Mutating a minibinder against a bacterial nucleotidyltransferase domain

The target is a bacterial polymerase beta nucleotidyltransferase domain-containing protein.

Target sequence: MNPFGISAKSFRLLTEAFDRYPEVEEVLVFGSRAKGNFQTGSDIDLAIKGARCTLKTAIDIAGYLNEEIPIPYYTDVVYYEGLKNEDLKAHIDRVGKPLFTPTADSVPPRSSLSR

Starting binder: QLFLFLFRFIRSLKLFVFQYRDAQDADDDDDDDDDDPHAISEEEVISLLADAIARSFRRILRRFPGLSPAARRRLFFFRVSFFFFLVREVRRR

This is the structural model for those sequences.
């Protein structure tokens, strides 16, 4: 169990999902799971970062996580570079913790998908 | 658990429309966003929503293959109504 209260199985599924999107350079967790005041059923609040990420990237990841993989958590996905809301940006900057970073030699085994 | 799936789907897409709207409300006509690689046009976001809805409904039909004809008709009506609701929100003045 990682410090965010996400099971090892679910964390592996999340990591595999993020690897499908090579434009993603980092995923931060924020909200209650980053602050440590989460409950078992709390959502996973995620901010995706990357110079090539777009709103489409966030929509596609959210759909995949919430609809395709068998995790018992709802995920909220925010596209960090497109945020103009300063309060939300400041919250993520203050409490956000790394959840995922691609490995240095990571090459996704699948190129065709998420759409 | 069809209703849970739909609730998550509705919530997720409404959140993305809010993200788009929040970014548009923060920008004015004087912003130099024409070189911004993260800028997205109204037409583009509507197309993304249509594609996301289509993908989600393919997942629904795969996950729930035994839906009655009546349930399928209600889902189709809901799909169309929800798409127009989202388009209306994207275009809100």
């Amino acid at each position: 169990m990682n410090p965010f209260g996400i099971s090892a199985k679910s964390f592996r599924l999340l990591t595999e999902a993020f690897d499908r999107y090579p434009e993603v350079e980092e995923v931060l967790v924020f909200g209650s799971r980053a602050k440590g005041n989460f409950q078992t059923g709390s959502d996973i609040d995620l901010a995706i970062k990357g110079a090539r990420c777009t709103l489409k990237t966030a929509i596609d990841i959210a759909g995949y996580l919430n609809e395709e993989i068998p995790i018992p958590y709802y995920t909220d996905v925010v596209y960090y570079e497109g945020l103009k809301n300063e309060d939300l940006k400041a919250h993520i900057d203050r409490v956000g913790k790394p959840l995922f970073t691609p490995t240095a030699d990571s090459v996704p085994p699948r190129s065709s998908l998420s759409r | 658990q069809l209703f849970l799936f739909l609730f998550r789907f509705i919530r997720s897409l409404k959140l993305f429309v809010f993200q788009y709207r929040d970014a548009q409300d923060a920008d004015d006509d004087d912003d130099d966003d024409d070189d911004d690689p993260h800028a997205i046009s109204e037409e583009e976001v509507i197309s993304l929503l249509a594609d996301a809805i289509a993908r989600s409904f393919r997942r629904i039909l795969r996950r729930f293959p035994g839906l009655s004809p009546a349930a399928r008709r209600r889902l189709f009506f809901f799909r169309v109504s929800f798409f127009f609701f989202l388009v209306r929100e994207v275009r809100r003045r």

All structures and effects on binding described here are computed predictions, not measurements.

Round 1 tests F7K/K14R/V45S/G66D, and predicted binding is greatly reduced. Of these binder residues, only Val45 in helix 2 reaches the target, grazing Leu55. The variant has no reliable modelled placement, which so little contact does not explain.

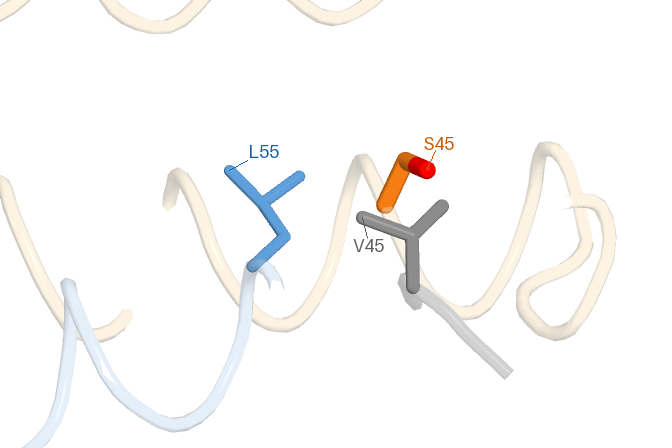
V45S near target Leu55, with the old side chain gray, the new one orange and the target blue. Here and below, any dashes link polar atoms that lie close in one sampled model; some don't hold up in repeat predictions, and the text doesn't count them.

In round 2, the predicted verdict on A52T is improved binding. Binder Ala52 in helix 2 only brushes target Ile59, whereas the larger threonine rests against it, probably filling a gap. Binder Ser12 also gains side-chain hydrogen bonds to target Asn66 and Tyr74, and binder Leu15 reaches target Val78, although binder Phe16 loses some hydrophobic contact. A52T enters the running best.

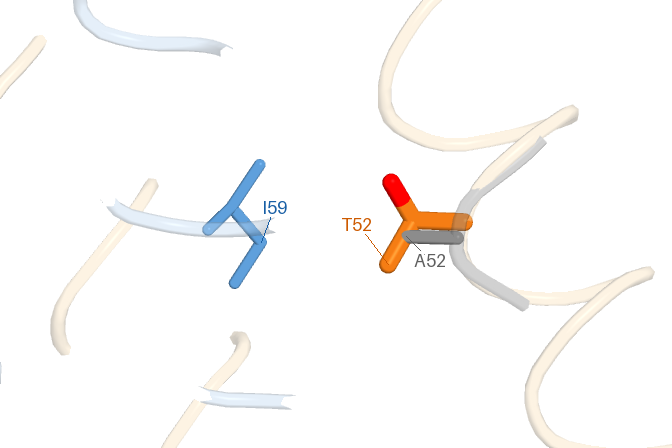
A52T beside target Ile59.

In round 3, R8M/R62E makes the binder bind far worse in the model. Met8 in helix 1 still lies against target Tyr74, but Glu62 in helix 2 loses the arginine's salt bridge to target Glu68, and binder Ser12 loses its new hydrogen bonds. Repulsion between the glutamates may contribute, but the two mutations cannot be separated.

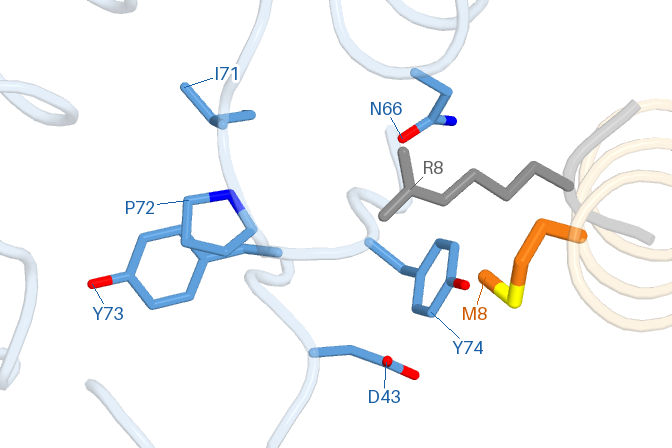
R8M with target Asp43, Asn66 and Ile71 through Tyr74.

Round 4 places F9W/D22E in the running best, shifting predicted binding very unfavorably. In binder helix 1, Phe9 skims target Glu67, while Asp22 hydrogen-bonds to the backbone of target Lys84 and Asn85. The variant cannot be positioned with confidence. Either the bulkier ring or the longer acid could be responsible.

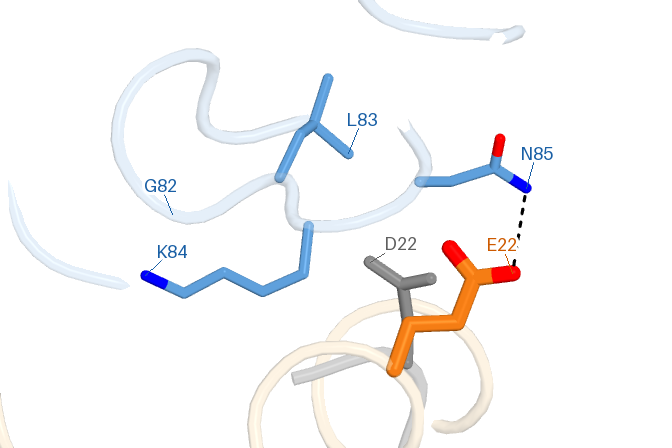
D22E beside the target loop from Gly82 to Asn85.

In round 5, grafting R11V onto the running best greatly loosens its predicted grip. Binder Arg11 in helix 1 forms salt bridges with target Asp43 and Asp76 and leans on Tyr74. With valine, no dependable complex emerges, presumably because a short, uncharged side chain cannot pair with either acid.

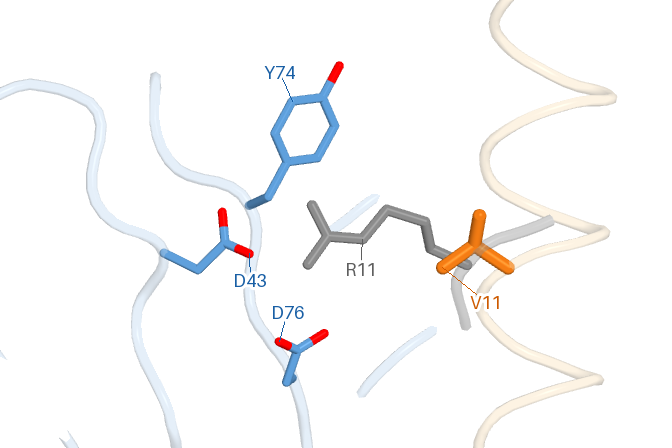
R11V with target Asp43, Tyr74 and Asp76.

Under the F5Y variant of round 6, interaction is predicted to be strongly disfavored. Binder Phe5 in helix 1 rests against target Glu67, but tyrosine makes no lasting contact. The added hydroxyl may be hard to accommodate there, though this one lost contact hardly explains so large an effect.

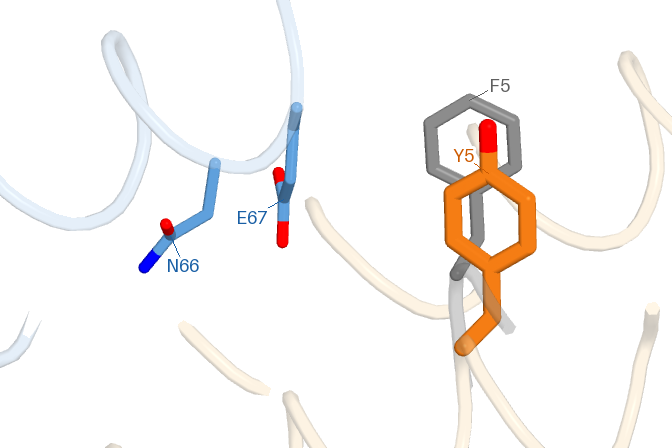
F5Y near target Asn66 and Glu67.

Following S12T in round 7, predicted binding is enhanced. Binder Ser12 in helix 1 hydrogen-bonds to target Asn66 and Tyr74. Threonine preserves those bonds and adds contact with target Ala62, suggesting that its methyl group fills spare room while its hydroxyl does the same job as before. S12T is carried forward.

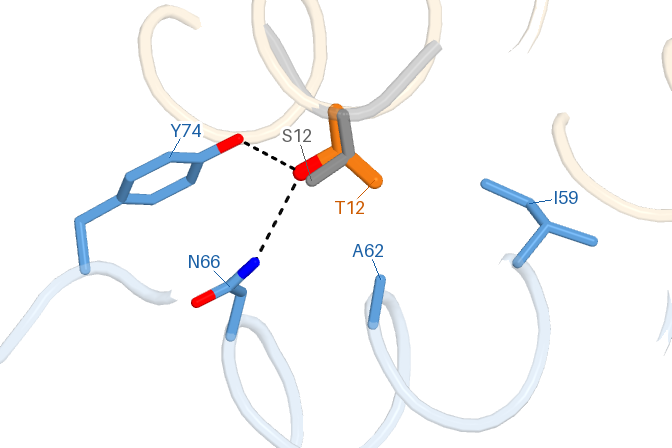
S12T among target Ile59, Ala62, Asn66 and Tyr74.

In round 8, the predicted verdict on R91Y is essentially unchanged binding. Neither side chain at this position in binder helix 3 has a steady contact with the target, which probably explains the indifference. The running best keeps Arg91.

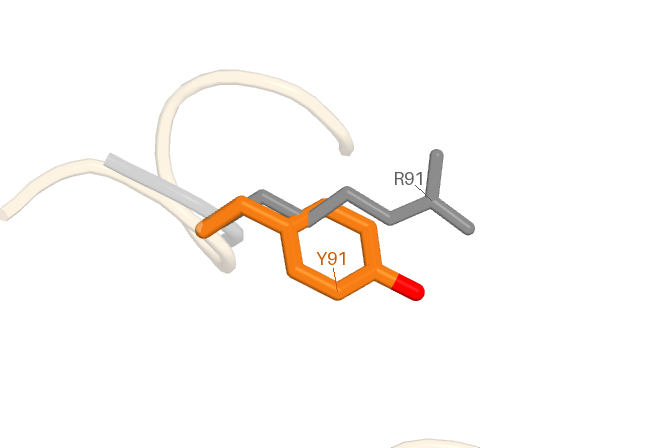
R91Y, with no target residue near enough to draw.

In round 9, Q24V/D31G/L48I/F77L makes the binder bind better in the model. Ile48 in helix 2 lies against target Lys56 just as leucine does, and the other three positions stay clear of the target. Binder Thr12 even loses its side-chain hydrogen bond to target Tyr74. The contacts do not explain the gain, and all four mutations are carried forward together.

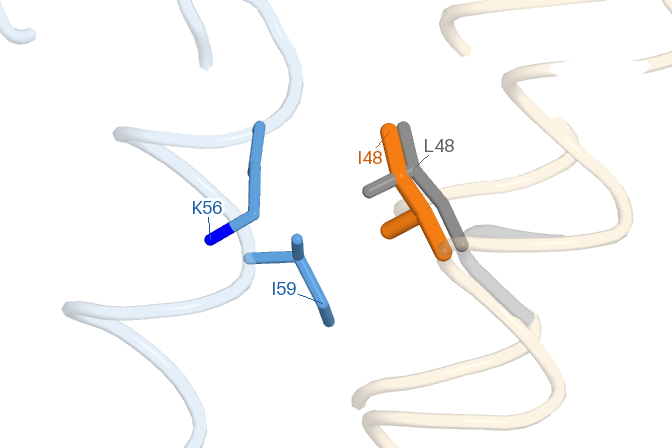
L48I beside target Lys56 and Ile59.

Round 10 places D22Y/R55L in the running best, with a large unfavorable shift in predicted binding. Binder Tyr22 still touches target Asn85 but loses the aspartate's hydrogen bonds to that loop's backbone. Binder Leu55 in helix 2 cannot replace the arginine's salt bridge to target Asp60. Two polar anchors vanish together, and either loss may matter.

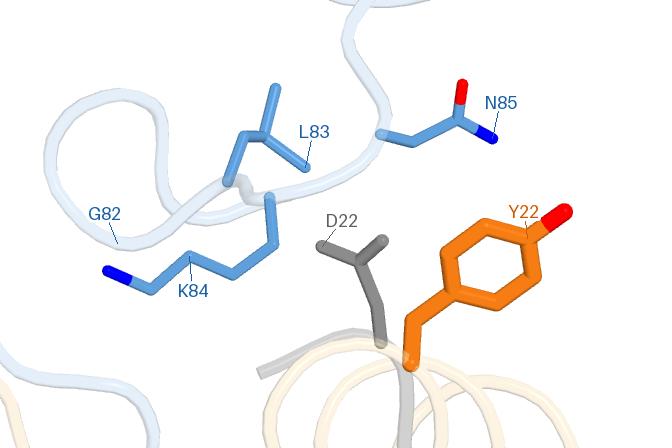
D22Y beside target Gly82 through Asn85.

In round 11, grafting on R11K/T12E/F16M/A23T greatly loosens the predicted grip. In binder helix 1, these mutations replace the arginine bridging target Asp43 and Asp76, the threonine bonded to target Asn66, the ring lying on target Leu55 and Ile59, and a marginal alanine. No convincing complex is modelled. Glutamate may be too large for the threonine's site, but no single mutation can be blamed.

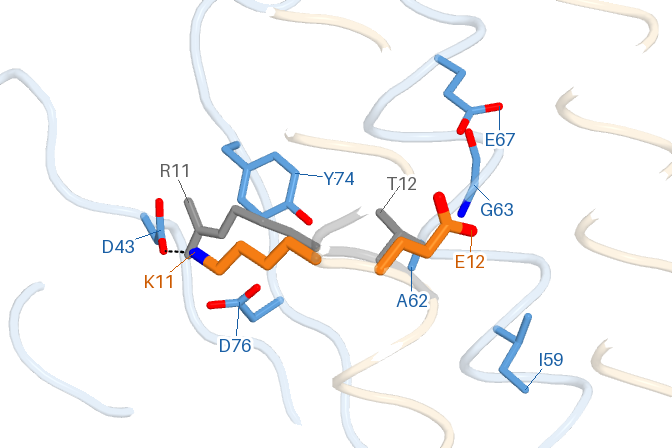
T12E and R11K with target residues including Asp43, Ala62, Tyr74 and Asp76.

Under the R8K/L15I/D22P/I40Q variant of round 12, predicted interaction is strongly disfavored. In the running best, binder Arg8 contacts target Asn66 and Tyr74, binder Leu15 rests on target Asp76 and Val78, and binder Ile40, in a loop, makes no steady contact. The variant's placement is uncertain. Proline lacks the carboxylate of binder Asp22 and can distort a helix, making it one plausible cause among several.

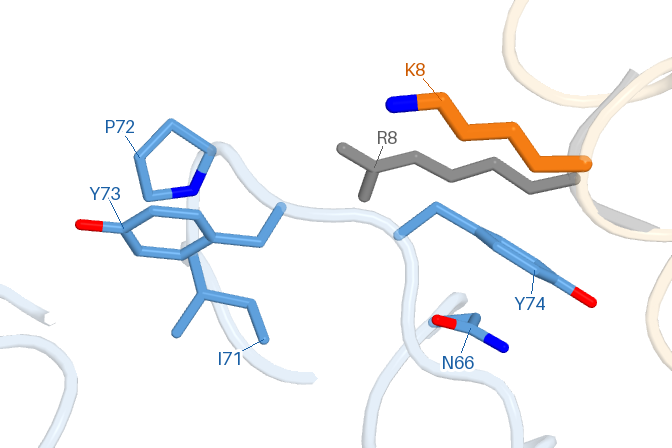
R8K, overlaid on the earlier design's pose, with target Asn66 and Ile71 through Tyr74.

Following L13I/F16Q in round 13, predicted binding is sharply reduced. Binder Leu13 only grazes target Ile59, while binder Phe16 covers target Leu55 and Ile59. The variant finds no reliable position. Polar glutamine probably suits this hydrophobic patch poorly, although Ile13 may also contribute.

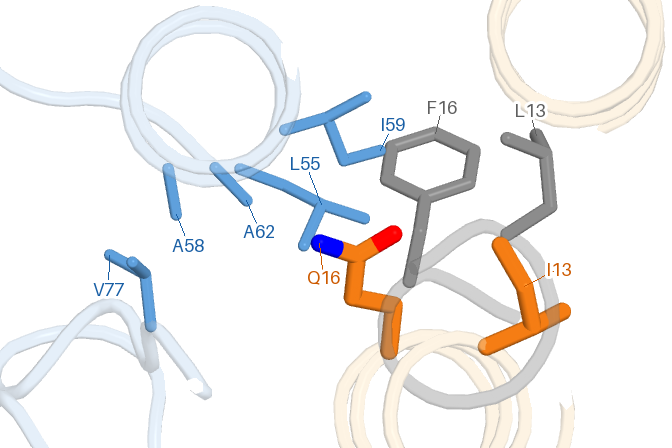
F16Q and L13I facing target Leu55, Ala58, Ile59, Ala62 and Val77.

In round 14, the predicted verdict on D22K is greatly reduced binding. Binder Lys22 touches target Asn85 but loses both hydrogen bonds to the loop backbone, and binder Gln19 loses its bond to the backbone of target Tyr79. Unlike aspartate, lysine cannot accept hydrogen bonds from backbone amides, and it brings positive charge near target Lys84. This lone mutation suggests that losing Asp22 could also have hurt the variants carrying glutamate, tyrosine or proline there.

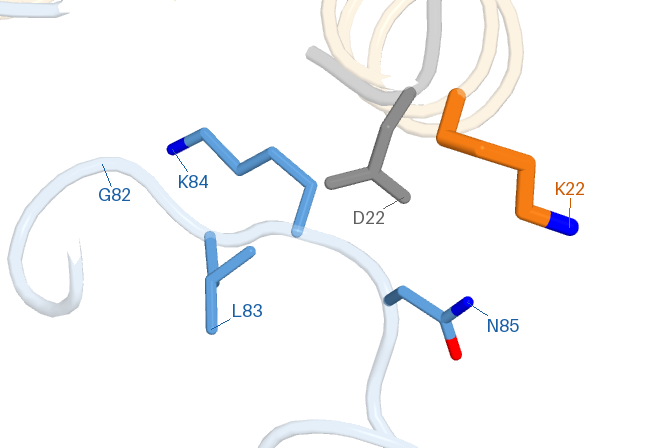
D22K beside target Gly82 through Asn85.

In round 15, V45A/D51E makes the binder bind better in the model. In helix 2, neither Val45 nor Ala45 holds a contact, and nor does Asp51, but Glu51 forms a salt bridge with target Lys56. Its extra methylene plausibly supplies the reach, although the mutations are not tested apart. Both join the running best.

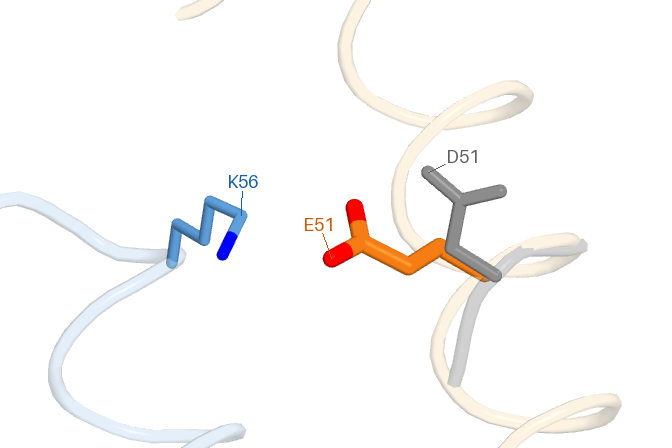
D51E beside target Lys56.

Round 16 places R55K in the running best and leaves predicted binding about where it was. Binder Lys55 retains the salt bridge to target Asp60, so either long, positive side chain seems to serve. Arg55 stays.

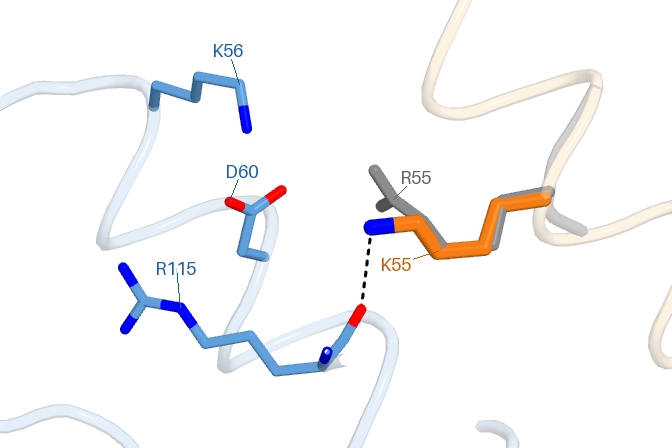
R55K with target Lys56, Asp60 and Arg115.

In round 17, grafting on R62L leaves the predicted grip essentially unchanged. Binder Leu62 gives up the salt bridge to target Glu68, which therefore appears dispensable. The setback in round 3 thus more likely reflects the introduced negative charge, Met8, or both. Arg62 stays.

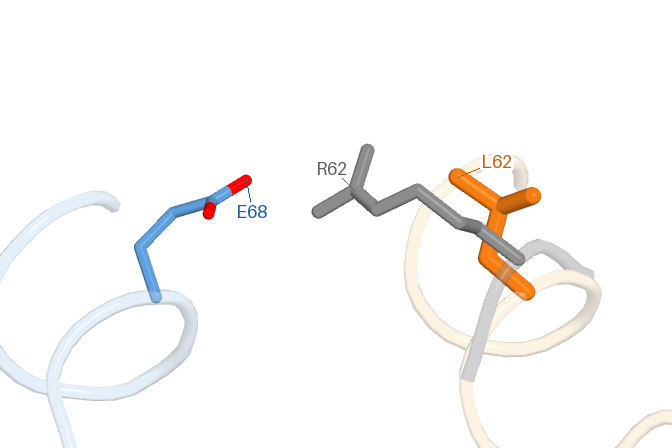
R62L near target Glu68.

The overall best is the design from round 15, carrying S12T/Q24V/D31G/V45A/L48I/D51E/A52T/F77L. It has a confidently modelled interface and is predicted to bind far better than the starting binder.

Final binder: QLFLFLFRFIRTLKLFVFQYRDAVDADDDDGDDDDDPHAISEEEAISILAETIARSFRRILRRFPGLSPAARRRLFLFRVSFFFFLVREVRRR

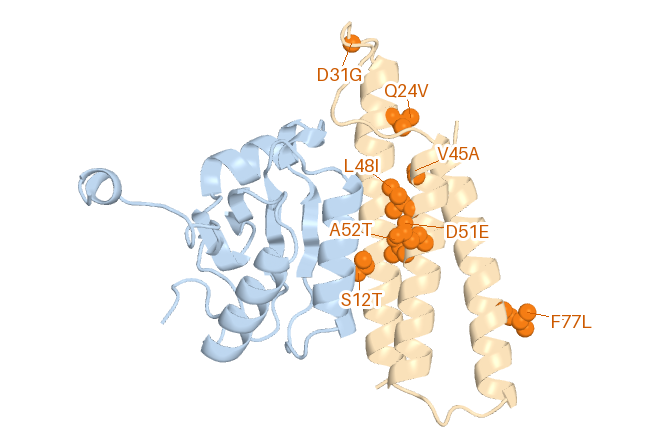
The final complex, with the target pale blue, the binder pale orange and the side chains that differ from the start as orange spheres.

The predictions favor a binder that meets this target with two helices. On helix 1, the clearest preferences are arginine at 11 for target Asp43 and Asp76, aspartate at 22 for the backbone of target Lys84 and Asn85, phenylalanine at 5 against target Glu67, and threonine at 12 between target Ala62 and Asn66. Binder Phe16 covers target Leu55 and Ile59, and binder Arg8 and Leu15 extend the contact, though these are tested only in combinations.

On helix 2, the predictions favor threonine at 52 against target Ile59, arginine or lysine at 55 opposite target Asp60 and, less certainly, glutamate at 51 opposite target Lys56. Binder position 62 tolerates leucine, and position 91 in helix 3 tolerates tyrosine. The changes to avoid are a short hydrophobic residue at 11, a positive charge at 22, tyrosine at 5 and probably a polar residue at 16. Near the interface, the predicted gains accompany small changes that add contact while leaving the charged anchors in place.